Target, PTS N-acetylglucosamine transporter subunit IIBC from Lactobacillaceae (possibly a single domain of it): MWVNMKRIIIVTHKKLALGLQDSLNFFTNMNDQITAIPAYEHDDNQFPDEIIKKKIVEFKNNNDQIFILTDLLGGSVNQHILKFVDNNTFVITGVNLPLALSILLSPYEYLTLNQVQKVVSEAKEQIILMNTYNSPNSEDDE

Starting binder: NKLDKFRRLLERTRRSNDPEELDEIFWEMLRSFFREPNLTDDEARQIIRIIQERQAVARRKLREIEARAAARQ

Predicted starting complex, target first:
């Protein structure tokens, strides 16, 4: 299957999406592939459906593969986003920097479901309790 | 040197025409980067640039392989 490119849309409660975009650009300089949409920035509690829908239509018209990355599984952002799932649009919640980096750094213009599952699996492994990382015997062996 | 592993993986990408090998090299580069301890910001950015260069090389190779397979159909 031919796609033009991968697009990342980060949608979060408040400014988390902007912070992730800033950090991703710091490492990769790939701003052109990243759209950051902070939800609920105004006091109206209105989800920005129209802005997101417009971006998805734009990217589908370009034959792009779309990754929508959200913050909380049970949160309203993810609930609103789930309606956009289709064959070329993946929704992944619980976004972290390794997840977004893995998608951006992939050489494939199209990621299969199995490849996306592997991306998710690798990203989860980067949430590490550092107190026990390298399981030190330092109390006993030093 | 921390960058040498990534440079060797880039060179291995340049020599390969096997899609499965190209995929395995990508995942090894990605896992190695995320598991590399004690990176300076400059080292992290340099490794990502090596991965990005690998991305460009592998993309061209994968397109050529797909085009050849389509021509045989």
């Amino acid at each position: 299957m031919w796609v033009n490119m991968k697009r990342i849309i980060i949608v979060t409660h408040k400014k988390l999406a902007l912070g992730l975009q800033d950090s991703l650009n710091f490492f990769t300089n790939m701003n052109d592939q990243i759209t950051a949409i902070p939800a609920y920035e105004h006091d109206d509690n209105q989800f920005p459906d129209e802005i997101i829908k417009k971006k998805i239509v734009e990217f589908k018209n370009n034959n792009d593969q779309i990754f929508i990355l959200t913050d909380l599984l049970g949160g309203s952002v993810n609930q609103h986003i789930l309606k956009f799932v289709d064959n070329n649009t993946f929704v992944i919640t619980g976004v972290n920097l390794p997840l977004a980096l893995s998608i951006l750094l992939s050489p494939y213009e199209y990621l299969t479901l199995n490849q996306v599952q592997k991306v998710v699996s690798e990203a989860k492994e980067q949430i590490i309790l550092m107190n026990t990382y390298n399981s030190p015997n330092s109390e006993d062996d030093e | 040197n921390k960058l040498d592993k990534f440079r060797r993986l880039l060179e291995r990408t340049r020599r390969s025409n096997d899609p499965e090998e190209l995929d395995e090299i990508f995942w090894e580069m990605l896992r190695s980067f995320f598991r590399e301890p004690n990176l300076t910001d400059d080292e992290a950015r340099q490794i990502i640039r090596i991965i990005q260069e690998r991305q460009a090389v592998a993309r061209r190779k994968l397109r050529e392989i797909e085009a050849r397979a389509a021509a045989r159909q």

All structures and outcomes here were computed, and none was measured in an experiment.

## Design 1: position 59

The swap was R to S at position 59, in the binder's third helix, where the arginine formed a salt bridge with target E109. It was predicted to leave the interaction about the same, and the starting binder remained the current lead. The serine hydrogen-bonded to the backbone of target P107 instead, suggesting that the salt bridge was replaceable.

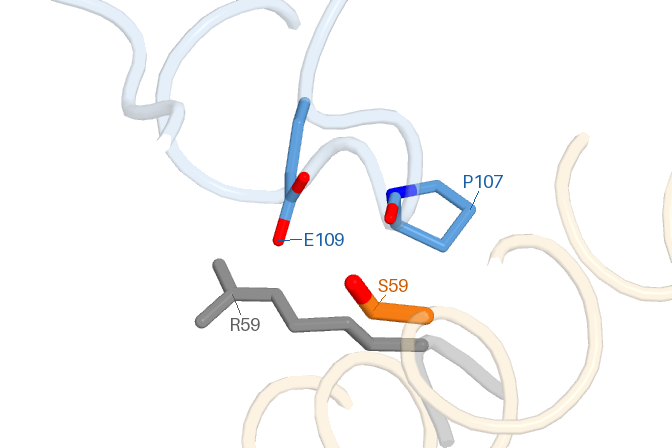
R to S at position 59 near target P107 and E109, with the old side chain gray, the new one orange and target residues blue. In every panel, a dashed line is a polar contact in that particular model; the text goes by what most predictions agree on, which may be fewer bonds.

## Design 2: positions 26, 27 and 31

The binder's second helix took F to E at position 26, W to T at 27 and R to N at 31. The phenylalanine had rested on target L105, S106 and P107, the tryptophan on K118, V119 and E122, and the arginine had paired with E122. Carrying these swaps, the modelled complex appeared less stable than the current lead, which stayed.

The glutamate kept only target P107, the threonine had no steady partner, and the asparagine grazed E122. Lost aromatic surface was a plausible cause, though no swap was tested alone.

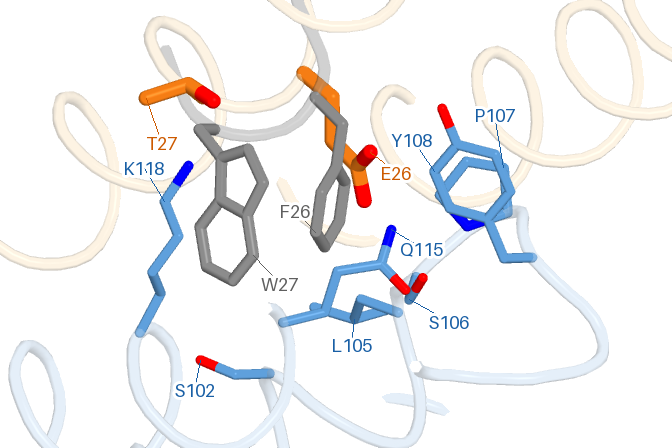
F to E at position 26 and W to T at 27, with target L105, S106, P107 and K118.

## Design 3: positions 26, 35 and 59

This design combined F to L at position 26, R to L at 35 and R to Y at 59. Binder F26 had covered target L105 through P107, R35 in the second helix had salt-bridged to E122 and E125, and R59 to E109. Predicted affinity declined relative to the current lead, and the swaps were dropped.

The leucine at 26 no longer reached target L105, the one at 35 made no lasting contact, and the tyrosine lay against Y108 and E109. Binder R63 also lost its salt bridge to target E109. Thinner packing and fewer charge pairs may both have contributed.

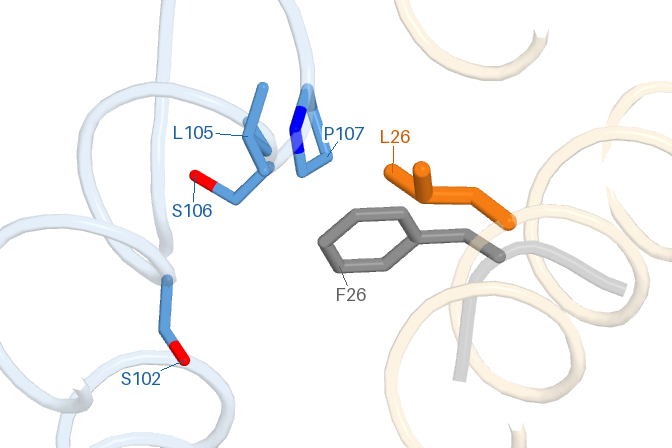
F to L at position 26, with target S102, L105, S106 and P107.

## Design 4: position 55

Q to H at position 55 replaced a third-helix glutamine that touched target S106 and P107 and hydrogen-bonded to the S106 backbone. The predicted interaction was about as strong as before, so the current lead stood. The histidine bonded to the backbone of target L105 and packed along L105 through P107, while binder I51 lost L105. Gains and losses probably cancelled.

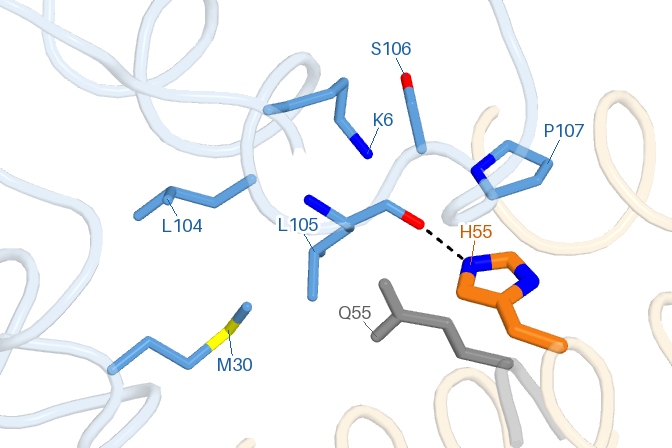
Q to H at position 55, with target L104, L105, S106 and P107.

## Design 5: positions 19, 59 and 66

The swaps were P to A at position 19, R to Q at 59 and E to A at 66. Binder P19 and E66 had only brushed target Y108 and M1, respectively, while R59 paired with E109. The modelled complex appeared as stable as the current lead, which was retained. Neither alanine held a contact, and the glutamine still leaned on target E109. Again, position 59 seemed not to need a charge.

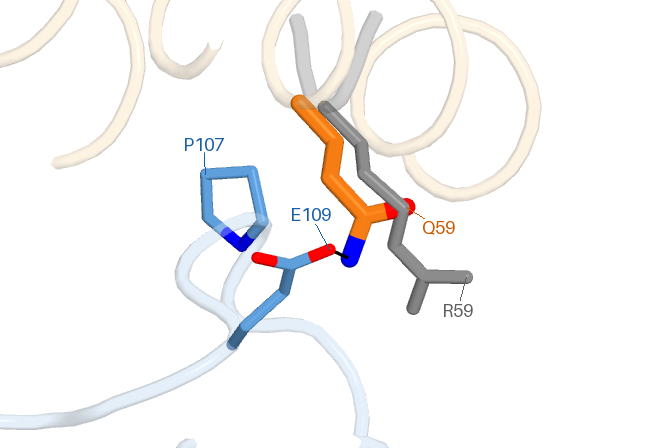
R to Q at position 59, with target P107 and E109.

## Design 6: position 22

L to Q at position 22 changed a second-helix residue that just skimmed target Y108. In silico, affinity was on par with the current lead, and the swap was not kept. The glutamine found no steady partner, and binder R59 lost its salt bridge to target E109. Position 22 was probably too peripheral to matter much.

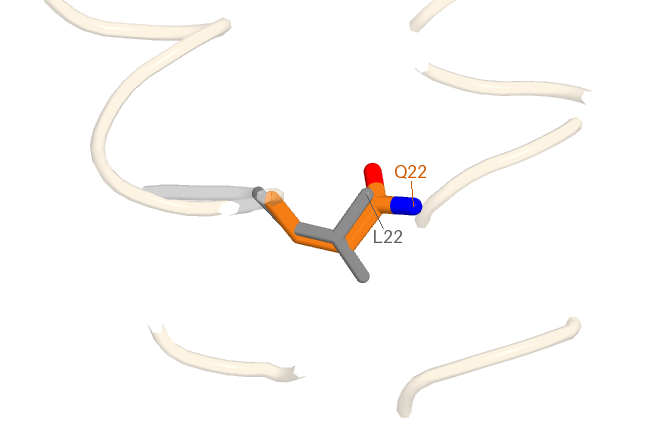
L to Q at position 22, with no target residue near enough to be drawn.

## Design 7: position 35

R to Q at position 35 removed the arginine that paired with target E122 and E125. The swap was predicted to strengthen the interaction, and this design became the current lead.

The glutamine hydrogen-bonded to target Q126. Binder W27 gained contact with target S102, while R59 lost its salt bridge. Exposed charge pairs often contribute little because water competes for them, so giving them up may have cost little and allowed a closer fit.

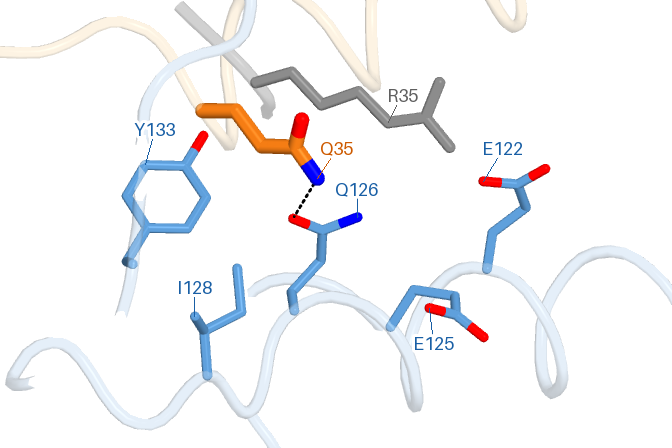
R to Q at position 35, with target E122, E125 and Q126.

## Design 8: position 44

The swap was A to W at position 44, where a third-helix alanine sat against target F27. With it, the modelled complex appeared far less stable than the current lead, and the swap was discarded. No reliable binding arrangement emerged, so there were no new contacts to read. Most likely the indole ring could not fit where a methyl group had been.

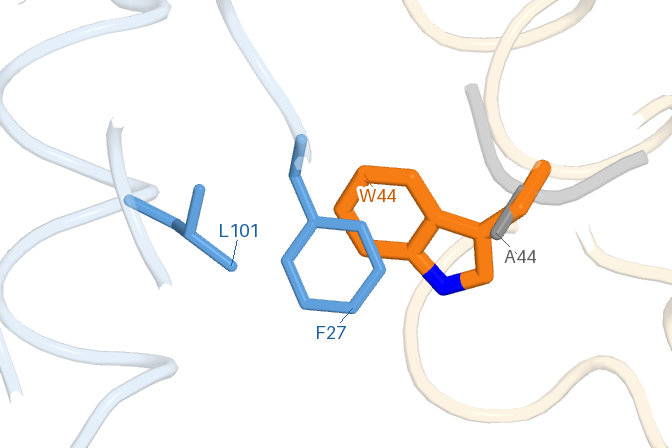
A to W at position 44, with target F27 and L101.

## Design 9: positions 26, 31 and 44

This design made F to Q at position 26, R to E at 31 and A to L at 44. The old residues had met target L105 through P107, E122 and F27, respectively. Computed affinity fell far below that of the current lead, which stayed.

The glutamine shifted to target P107 and Y108, the glutamate had no stable contact, and the leucine still touched F27. Binder W27 and L30 both lost target S102. Aromatic loss, repulsion from target E122 and crowding at binder position 44 were all possible causes.

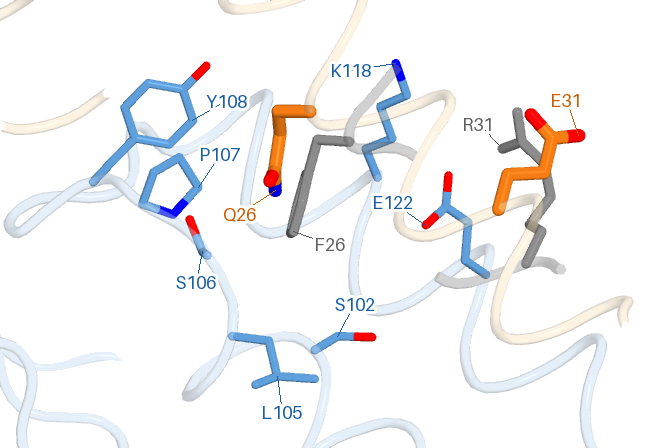
F to Q at position 26 and R to E at 31, with target L105, P107, Y108, K118 and E122.

## Design 10: position 35

Q to N at position 35 shortened the side chain bonded to target Q126 by one methylene. This was predicted to weaken the interaction greatly, so the glutamine stayed. The asparagine still bonded to target Q126, but binder W27 lost target S102. The shorter reach may have shifted the helix, though the contacts did not explain so large a drop.

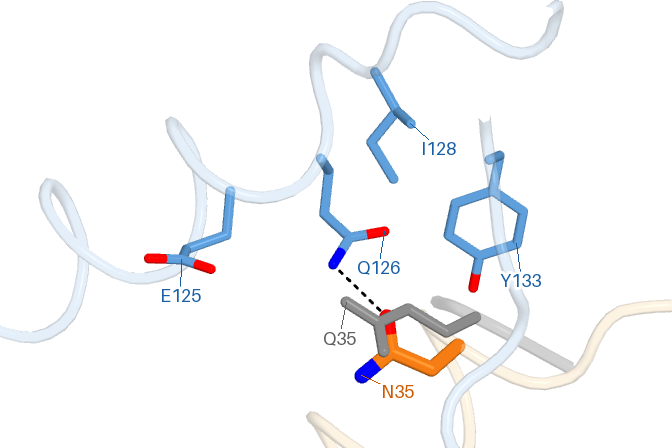
Q to N at position 35, with target E125, Q126 and Y133.

## Design 11: positions 52, 59 and 62

The third helix took Q to H at position 52, R to L at 59 and L to P at 62. Binder Q52 had bonded to the backbone of target T28 and touched L105, R59 had bonded to the P107 backbone and touched E109, and L62 had rested on Y108. The modelled complex appeared much less stable than the current lead, and nothing was carried forward.

The histidine met target M30, the leucine W2 and Y108, and the proline scarcely reached E109. The backbone bonds vanished, as did binder D23's bond to target Y108. Proline disrupts helices, making it a suspect, but its effect was not isolated.

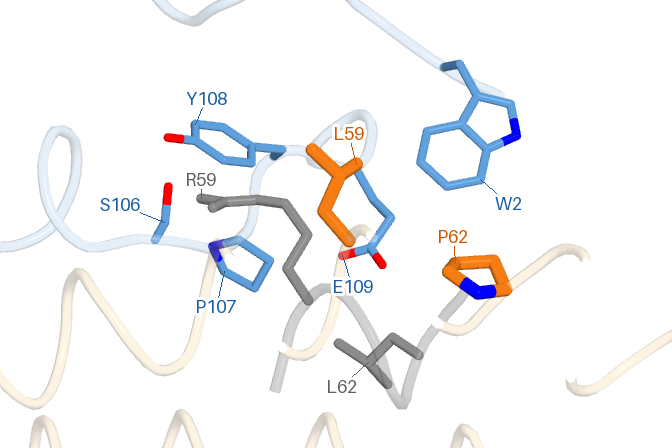
R to L at position 59 and L to P at 62, with target W2, P107, Y108 and E109.

## Design 12: position 52

Q to K at position 52 replaced the glutamine that touched target L105 and bonded to the T28 backbone. In silico, affinity improved, making this the current lead. The lysine kept the backbone bond and lay against target M30, while binder Q55 gained bonds to the backbone of target L104 and S106. The flexible side chain may have let the helix settle better.

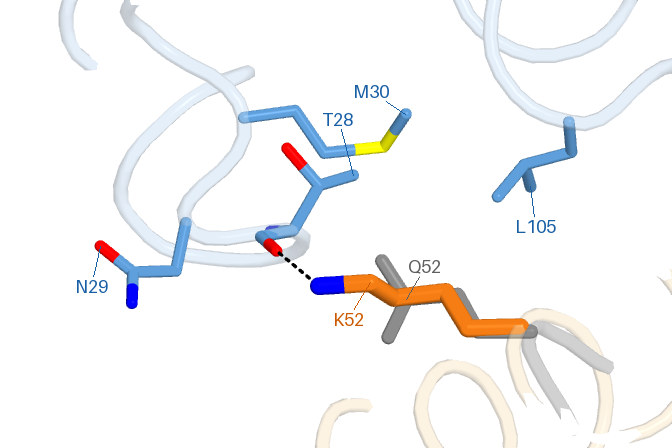
Q to K at position 52, with target T28, N29, M30 and L105.

## Design 13: positions 30, 41 and 48

The swaps were L to M at position 30, in the second helix, and D to N at 41 and I to V at 48, in the third. The old residues had touched target S102, F26 and T28, respectively. Together the swaps were predicted to strengthen the interaction, and all entered the current lead.

The methionine spanned target L101, S102 and L105, the asparagine stayed on F26, and the valine met F27, T28 and L105. Better filling of this largely nonpolar patch was the likely reason, though no single swap could be credited.

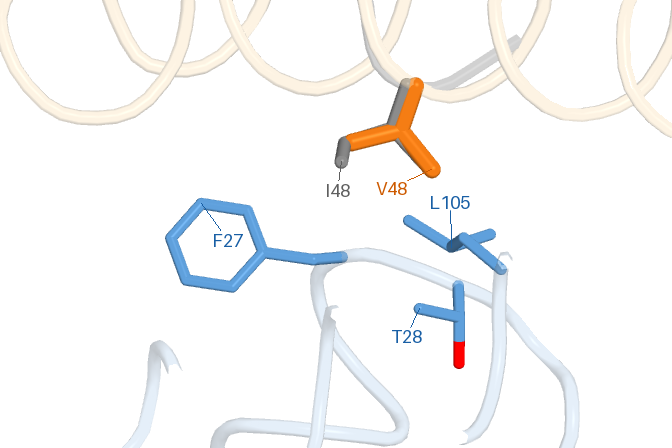
I to V at position 48, with target F27, T28 and L105.

## Design 14: position 48

V to F at position 48 enlarged the residue nestled among target F27, T28 and L105. The modelled complex appeared less stable than the current lead, so the valine stayed. The ring additionally reached target L101, but binder R45 lost both its packing and its backbone bond with target F26. The extra bulk probably pushed that part of the helix away.

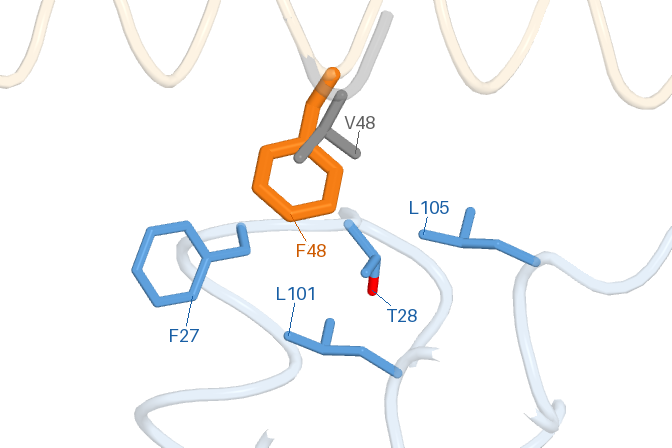
V to F at position 48, with target F27, T28, L101 and L105.

## Design 15: position 54

R to Y at position 54 replaced a third-helix arginine that only grazed target P107. Predicted affinity improved, and this design became the current lead. The tyrosine packed against target P107, while binder A58 lost that contact. Aromatic rings stack well on proline, which plausibly explained the gain.

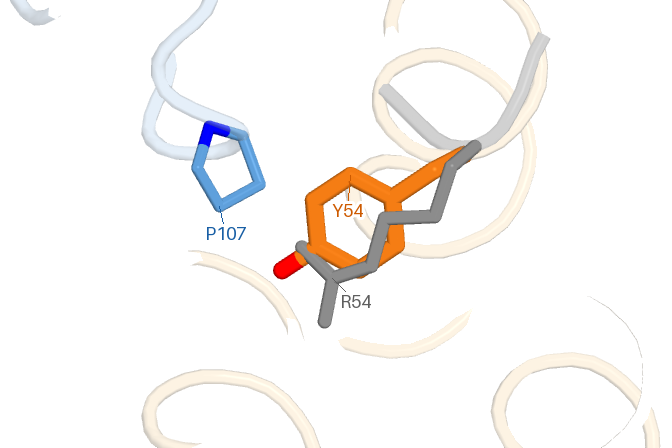
R to Y at position 54, with target P107.

## Design 16: position 52

K to E at position 52 reversed the charge of the residue touching target M30 and bonded to the T28 backbone. The predicted interaction was essentially unchanged, and the lysine was kept. The glutamate bonded to the backbone of target N29, and binder R59 gained a bond to that of S106. Reaching the target backbone seemed to matter more here than charge.

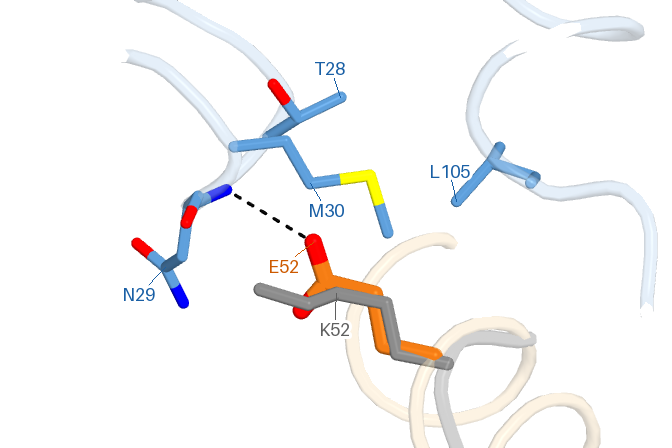
K to E at position 52, with target T28, N29, M30 and L105.

## What the predictions favored

Design 15 was the best overall, with a confidently modelled interface and predicted binding far better than the start. It carried L to M at position 30, R to Q at 35, D to N at 41, I to V at 48, Q to K at 52 and R to Y at 54.

Final binder: NKLDKFRRLLERTRRSNDPEELDEIFWEMMRSFFQEPNLTNDEARQIVRIIKEYQAVARRKLREIEARAAARQ

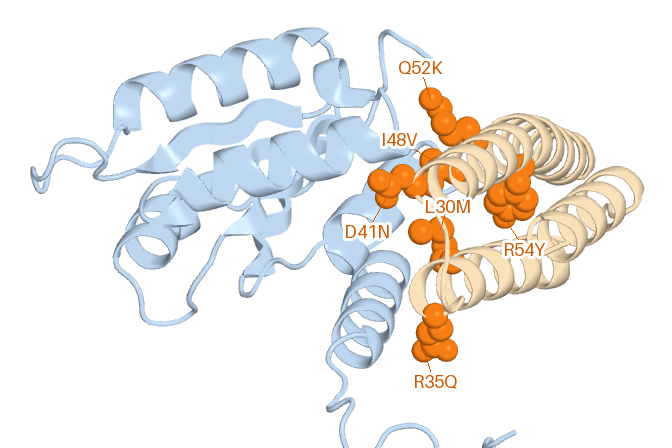
The whole final complex, with the target pale blue, the binder pale orange and side chains that differ from the start as orange spheres.

The predictions favored a nonpolar face on the binder's second helix. Binder F26, W27, M30 and F34 covered the target from P98 to P107 and from K118 to Q126, with R31 paired to target E122 and D23 bonded to Y108. Glutamine was preferred at position 35, although its bond to target Q126 was not evident in the final model.

On the third helix, they favored compact residues at 44 and 48 against target F27, tyrosine at 54 against P107, and polar side chains at 52 and 55 able to bond to the target backbone. Position 59 tolerated neutral polar residues, and swaps at 19, 22 and 66 made little difference.

The predictions argued against bulky aromatics at binder positions 44 and 48 and asparagine at 35. On the weaker evidence of combined swaps, they also disfavored replacing binder F26, W27 or R31, or putting proline in the third helix.